Fitting a Nanobody to a Bacterial Deaminase Domain

The surface covered by this nanobody consisted of a helix, with neighbouring strands and loops, on a bacterial CMP/dCMP-type deaminase domain-containing protein. All structures and binding outcomes described here were computed, and none was measured.

Target sequence: MDQFKSDLYYMRLAKETGKLSYCKRLQVGAIIVKDGNIVAYGFNGNLPGLTNTCEDISGDTLPTVMHAEANAIAKAARSTISIDGATLYVTQSPCFECSKFIIMSGIKRVVYGEEYRISEPIDILRQCGVEVVKWRENGEPDA

Starting nanobody: QVQLVESGGGLVQPGRSLRLSCAASGYTLSDNPVAWYRQAPGKQRELVASILQESLLIYADSVKGRFTISRDNGKNTVYLQMNSLKPEDTAVYYCNVIIDDYWGQGTQVTVSS

The two are predicted to dock like this:
Amino acid sequence: MDQFKSDLYYMRLAKETGKLSYCKRLQVGAIIVKDGNIVAYGFNGNLPGLTNTCEDISGDTLPTVMHAEANAIAKAARSTISIDGATLYVTQSPCFECSKFIIMSGIKRVVYGEEYRISEPIDILRQCGVEVVKWRENGEPDA
Amino acid sequence: QVQLVESGGGLVQPGRSLRLSCAASGYTLSDNPVAWYRQAPGKQRELVASILQESLLIYADSVKGRFTISRDNGKNTVYLQMNSLKPEDTAVYYCNVIIDDYWGQGTQVTVSS
Repeated sequence: MDQFKSDLYYMRLAKETGKLSYCKRLQVGAIIVKDGNIVAYGFNGNLPGLTNTCEDISGDTLPTVMHAEANAIAKAARSTISIDGATLYVTQSPCFECSKFIIMSGIKRVVYGEEYRISEPIDILRQCGVEVVKWRENGEPDA
Repeated sequence: QVQLVESGGGLVQPGRSLRLSCAASGYTLSDNPVAWYRQAPGKQRELVASILQESLLIYADSVKGRFTISRDNGKNTVYLQMNSLKPEDTAVYYCNVIIDDYWGQGTQVTVSS
């Protein structure tokens, strides 16, 4: 299987799931893939049963908002398919907290989008044996 | 040349149903993710429903339980069944091939008394 074509396919699907997000600041999508099947997906959003609002009146993210990665991992826990050894596709680089869930769930490969913040979550993923790929849709080298 | 043609829109009363079709030429829809979007006047285009895999269907919260996306591979066509239509469903509806980012011309749906 061509890894580039597979990553293009699933990254575009992850972007699609992010479009379900009602958050105003950023719409993030995530997809967990194992053996060519999507096991779970998630987007950044509030907990089930709460209003579809991500920001308080000051514009700060509510503490009940799930990151897309954590949402997808939590939904995968309801699946009959283990995500041990799976690949996570996410449209934004994982934060430090989500990286802990990624490692502990047994995900072995993360492909993340162009958004940049801090590198420490990426470094810890790699230290813990997770392959990390920064996705560029056209495949161009570092710019 | 890839073409996506939406059809089945129209003017209907609240509570009624419509079925939209998206027929493709120059592109095979089977096994390819397809989405329906809509754009109301003065608003941004929003996702309505997607088929990501045959058993993985995604719906916006505002249409869950009322709309159903489906596909007929023999006719190279994707459908959107819209039941219990509301005035807020009024929009131009677009078909989109997610991976290759092709769009149709849109079909108008108007729900009013």

Residues are numbered sequentially along each chain, not by an antibody scheme. The target's helix presented Tyr9, Leu13 and Leu20 among the charged Arg12, Glu16 and Lys19, with Ile38 and Tyr41 on the strand surface nearby. Each design was made from and compared with the template, the best design so far, which at first was the starting nanobody.

The first substitution, Ile98Val, shortened a CDR3 side chain that rested against the target's Glu16. Against the template, the variant was predicted to bind far more weakly. No reliable binding pose emerged, suggesting that the one carbon removed had mattered to the fit.

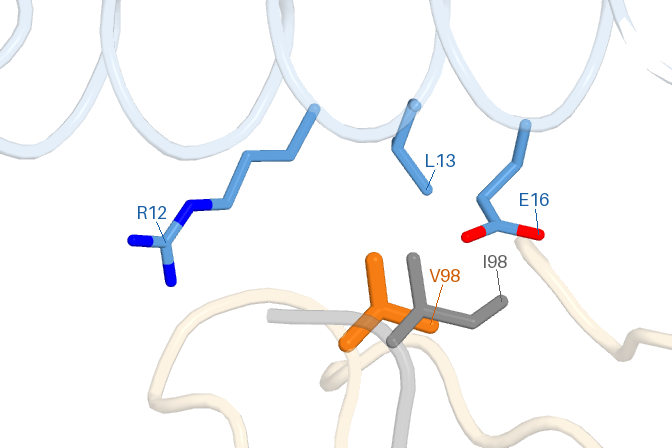
Ile98Val, with the old side chain in gray, the new one in orange, and target residues Arg12, Leu13 and Glu16 in blue. Here and below, any dashes link polar atoms that lie close in one sampled model; only those that persist from model to model count as bonds in the text.

Ile58Leu moved the branch point of a CDR2 side chain that lay against the target's Leu20 and Tyr41. Relative to the template, it made the modelled interaction much stronger. Leu58 kept both contacts and also reached the target's Thr17, so its shape probably suited this largely nonpolar patch better. This design became the template.

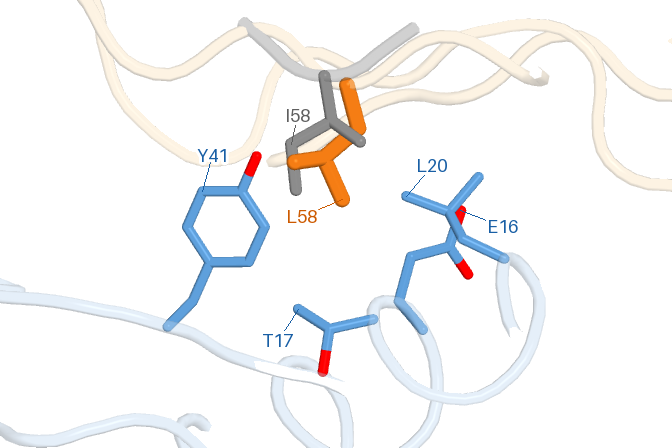
Ile58Leu beside target residues Glu16, Thr17, Leu20 and Tyr41.

Ser50Arg replaced a small CDR2 residue that touched the target's Glu16 and formed a hydrogen bond with it. With arginine, the nanobody was expected to bind far less tightly. It could not be placed with confidence. Although arginine can pair with glutamate, there was probably too little room for it.

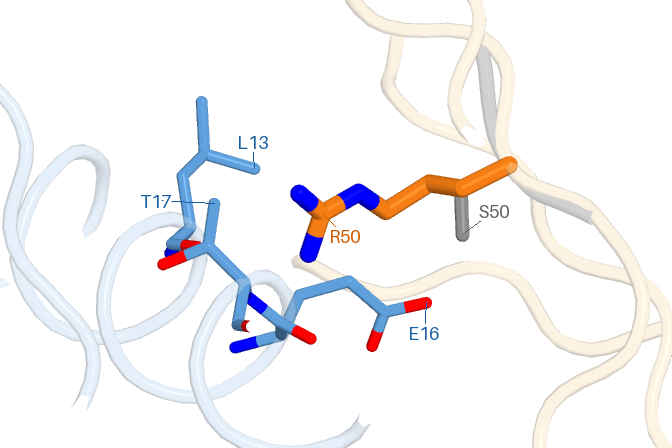
Ser50Arg, laid onto the template's pose, with target residues Leu13, Glu16 and Thr17.

Ile99Gln altered a CDR3 residue that contacted the target's Tyr9 and Leu13 and hydrogen-bonded through its backbone to Arg12. The variant's computed binding was much weaker than the template's. No dependable pose was found, and a polar amide was presumably a poor replacement for isoleucine against this hydrophobic patch.

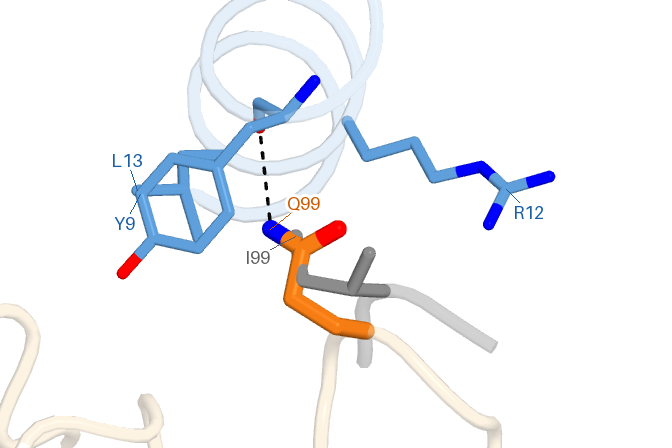
Ile99Gln with target residues Tyr9, Arg12 and Leu13.

Ile98Leu changed the shape, but not the size, of the CDR3 residue lying on the target's Glu16. The substitution greatly weakened the predicted interaction, and the arrangement of the complex was uncertain. Together with the valine result, this suggested that the position needed both the length and the branching of isoleucine.

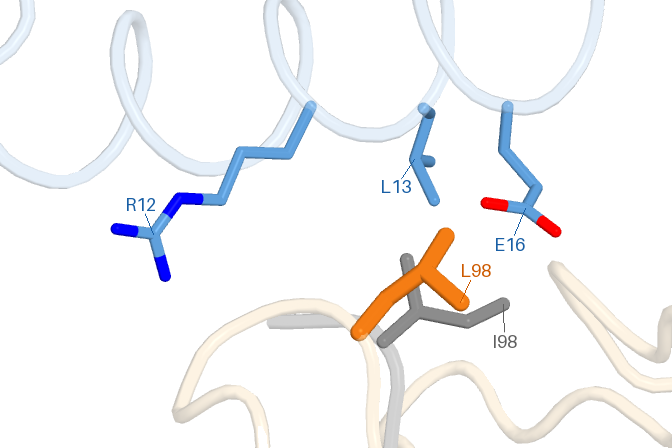
Ile98Leu near target residues Arg12, Leu13 and Glu16.

Tyr59Arg put a positive charge in place of a CDR2 ring that only grazed the target's Leu20. With this change, the nanobody was expected to hold the target much less firmly. It had no well-defined pose. So faint a contact could hardly explain the loss, and the tyrosine may instead have supported the nanobody's own structure.

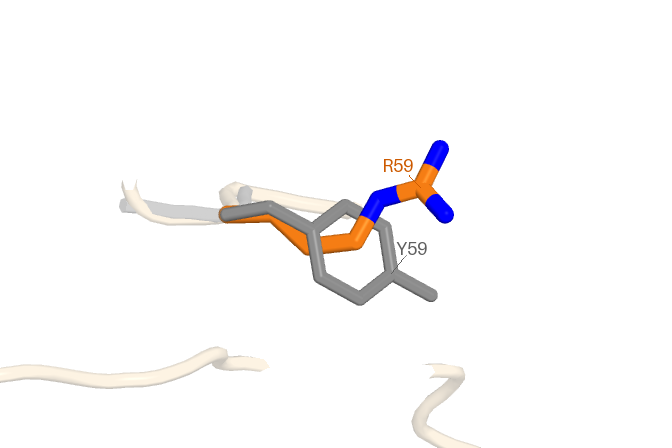
Tyr59Arg, laid onto the template's pose.

Leu52Ile exchanged one isomer for another at a CDR2 position that leaned on the target's Glu16. Compared with the template, the variant was predicted to bind more weakly. Ile52 contacted the target's Leu13 instead, and the nanobody's Gln53 lost its hydrogen bond to the backbone of target Ile38. Branching nearer the main chain may have shifted the loop.

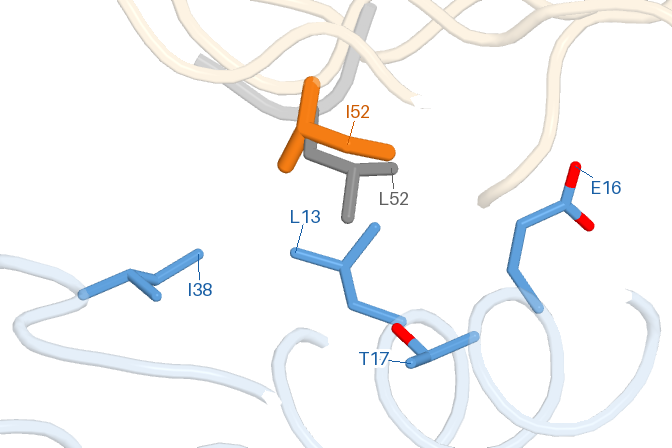
Leu52Ile with target residues Leu13, Glu16, Thr17 and Ile38.

Tyr59Lys replaced the ring that brushed the target's Leu20 with a flexible, charged chain. Relative to the template, it made the modelled interaction far weaker. Lys59 still skimmed Leu20, while the nanobody's Leu52 and Leu58 gained contacts with target Leu13 and Glu16, respectively. These gains did not explain the result, but both substitutions at position 59 were consistent with a structural role for tyrosine.

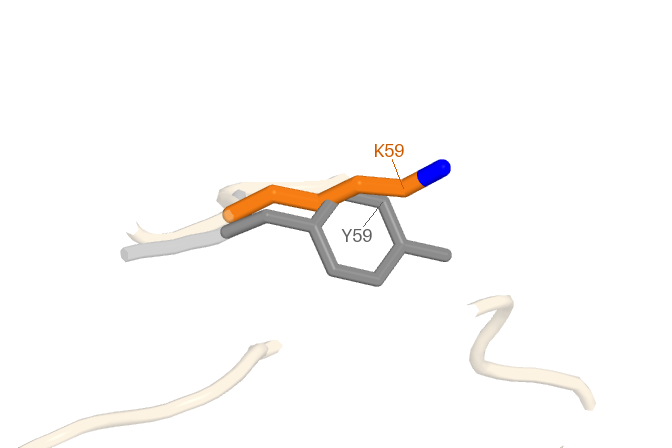
Tyr59Lys on the nanobody.

Asp31Val removed a negative charge from CDR1, at a residue that scarcely reached the target's Tyr9. With valine, the nanobody was expected to bind about as before, and the template was kept. Val31 made the same marginal contact, so the position probably lay too near the rim to contribute much.

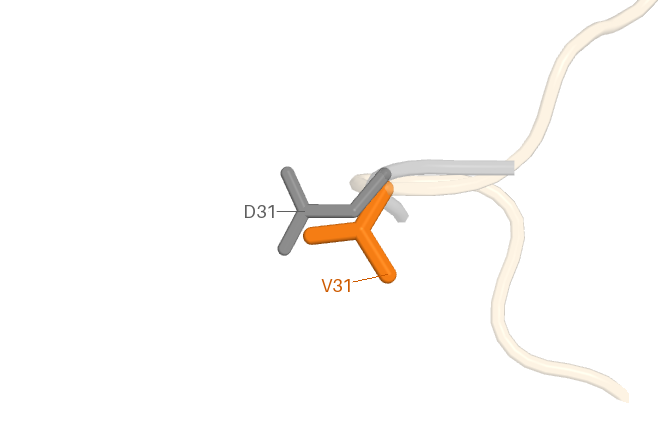
Asp31Val on the nanobody.

Ser50His introduced a ring where serine had hydrogen-bonded to the target's Glu16. The variant's predicted binding fell far below the template's, and no trustworthy pose was obtained. Histidine, like arginine, can donate hydrogen bonds, so bulk was the likelier problem with both.

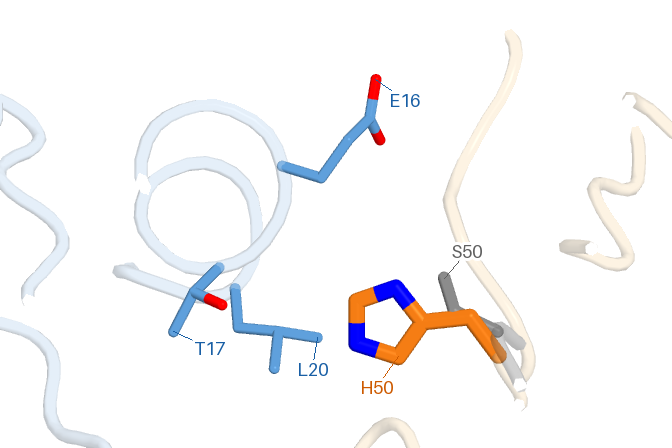
Ser50His beside target residues Glu16, Thr17 and Leu20.

Leu58Phe enlarged the side chain nestled against the target's Thr17, Leu20 and Tyr41. It made the computed interaction much weaker than the template's. The nanobody's placement became unreliable, perhaps because a rigid ring could not fit the space that leucine had filled.

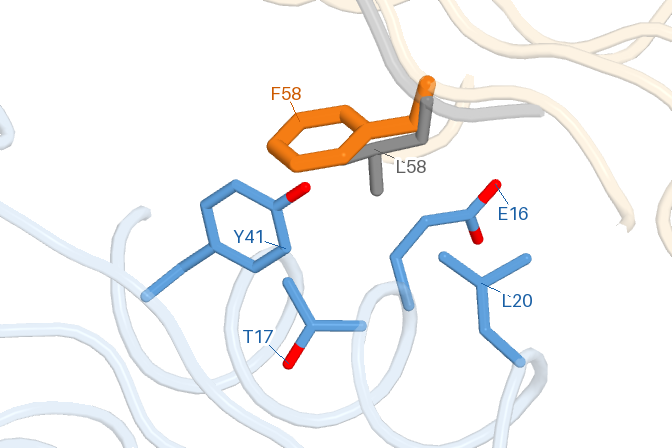
Leu58Phe, laid onto the template's pose, with target residues Glu16, Thr17, Leu20 and Tyr41.

Ser55Asn changed a CDR2 residue that had no consistent contact with the target. With asparagine, the nanobody was expected to bind more tightly. Asn55 made no lasting contact either, so the interface offered no direct explanation, although an effect on loop conformation was possible. This design, which retained Leu58, became the template.

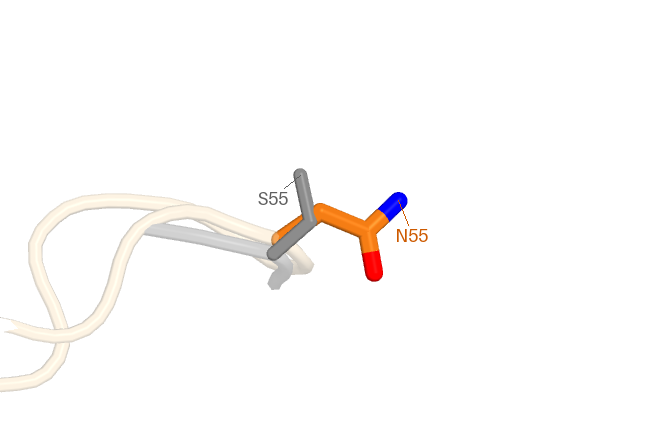
Ser55Asn on the nanobody.

Ile99Leu reshaped the CDR3 side chain that lay across the target's Tyr9 and Leu13. Against the new template, the variant was predicted to bind far more weakly. Leu99 kept the Tyr9 contact and the backbone hydrogen bond to Arg12 but lost Leu13, which the nanobody's Leu52 now touched. Since glutamine had also fared badly, the site seemed to need isoleucine's shape as well as its hydrophobicity.

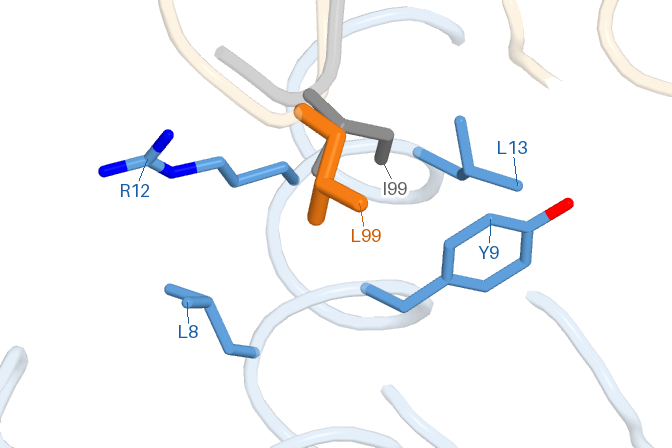
Ile99Leu with target residues Leu8, Tyr9, Arg12 and Leu13.

Leu52Ser placed a small polar residue where leucine had pressed on the target's Glu16. Relative to the template, it weakened the modelled interaction greatly and left no convincing pose. Serine probably gave up nonpolar packing that isoleucine, with its milder penalty, had partly preserved.

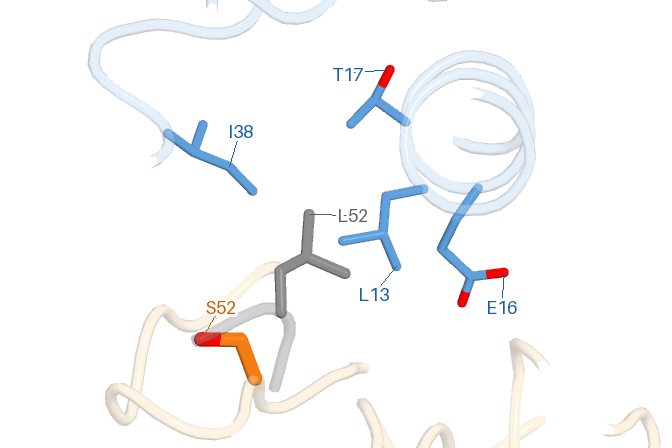
Leu52Ser, laid onto the template's pose, with target residues Leu13, Glu16, Thr17 and Ile38.

Leu58Tyr brought a phenolic ring to the position touching the target's Thr17, Leu20 and Tyr41. With tyrosine, the nanobody was expected to bind much less tightly. As with phenylalanine, the complex could not be modelled confidently, supporting the inference that aromatic rings were too large here.

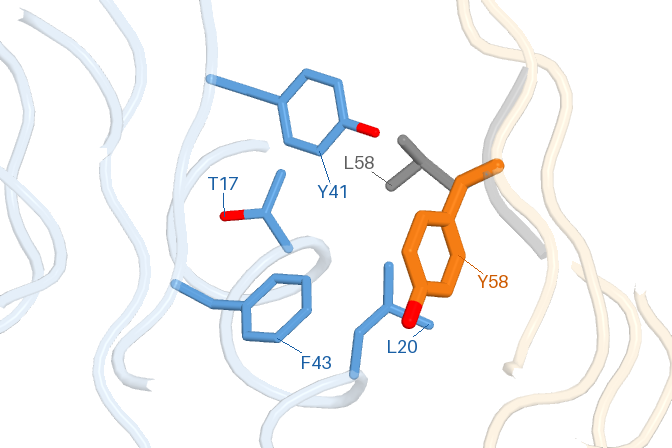
Leu58Tyr, laid onto the template's pose, with target residues Thr17, Leu20, Tyr41 and Phe43.

The best design overall carried Ile58Leu and Ser55Asn. It was predicted to bind far better than the starting nanobody, with a confidently modelled interface.

Final nanobody: QVQLVESGGGLVQPGRSLRLSCAASGYTLSDNPVAWYRQAPGKQRELVASILQENLLLYADSVKGRFTISRDNGKNTVYLQMNSLKPEDTAVYYCNVIIDDYWGQGTQVTVSS

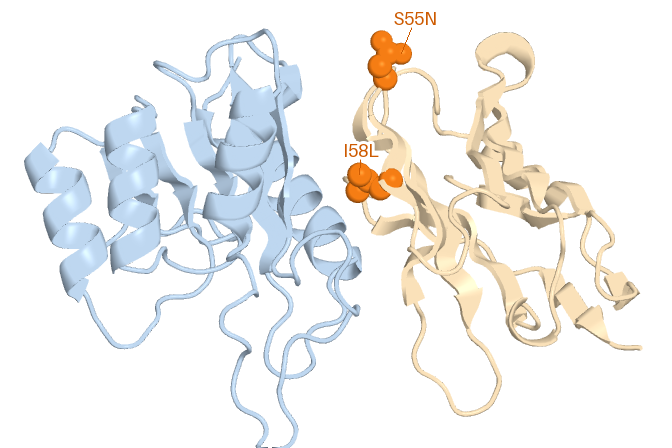
The final complex, with the target in pale blue, the nanobody in pale orange, and its Asn55 and Leu58 side chains as orange spheres.

Taken together, the predictions favored a close fit around the target's helix. Its Glu16 accepted hydrogen bonds from the nanobody's Tyr37 and small Ser50, and was flanked by the aliphatic Leu47, Leu52 and Ile98. Toward one end of the helix, target Tyr9 and Leu13 were best served by isoleucine at nanobody position 99. Toward the other, target Thr17 and Leu20, with nearby Tyr41, were best served by leucine at position 58. Further contacts came from nanobody residues that were never varied: Pro33 with target Tyr9 and Leu13, Tyr37 and Leu47 with Lys19, Gln53 and Leu56 with Ile38, and Asp61 with Asn52.

Away from the main contacts, the predictions favored asparagine at nanobody position 55 and tyrosine at 59, and tolerated valine at 31. They disfavored bulky residues at 50, aromatic rings at 58, positive side chains at 59, and polar replacements at 52 or 99. Even exchanges between isomers mattered, with leucine preferred at 52 and 58 and isoleucine at 98 and 99.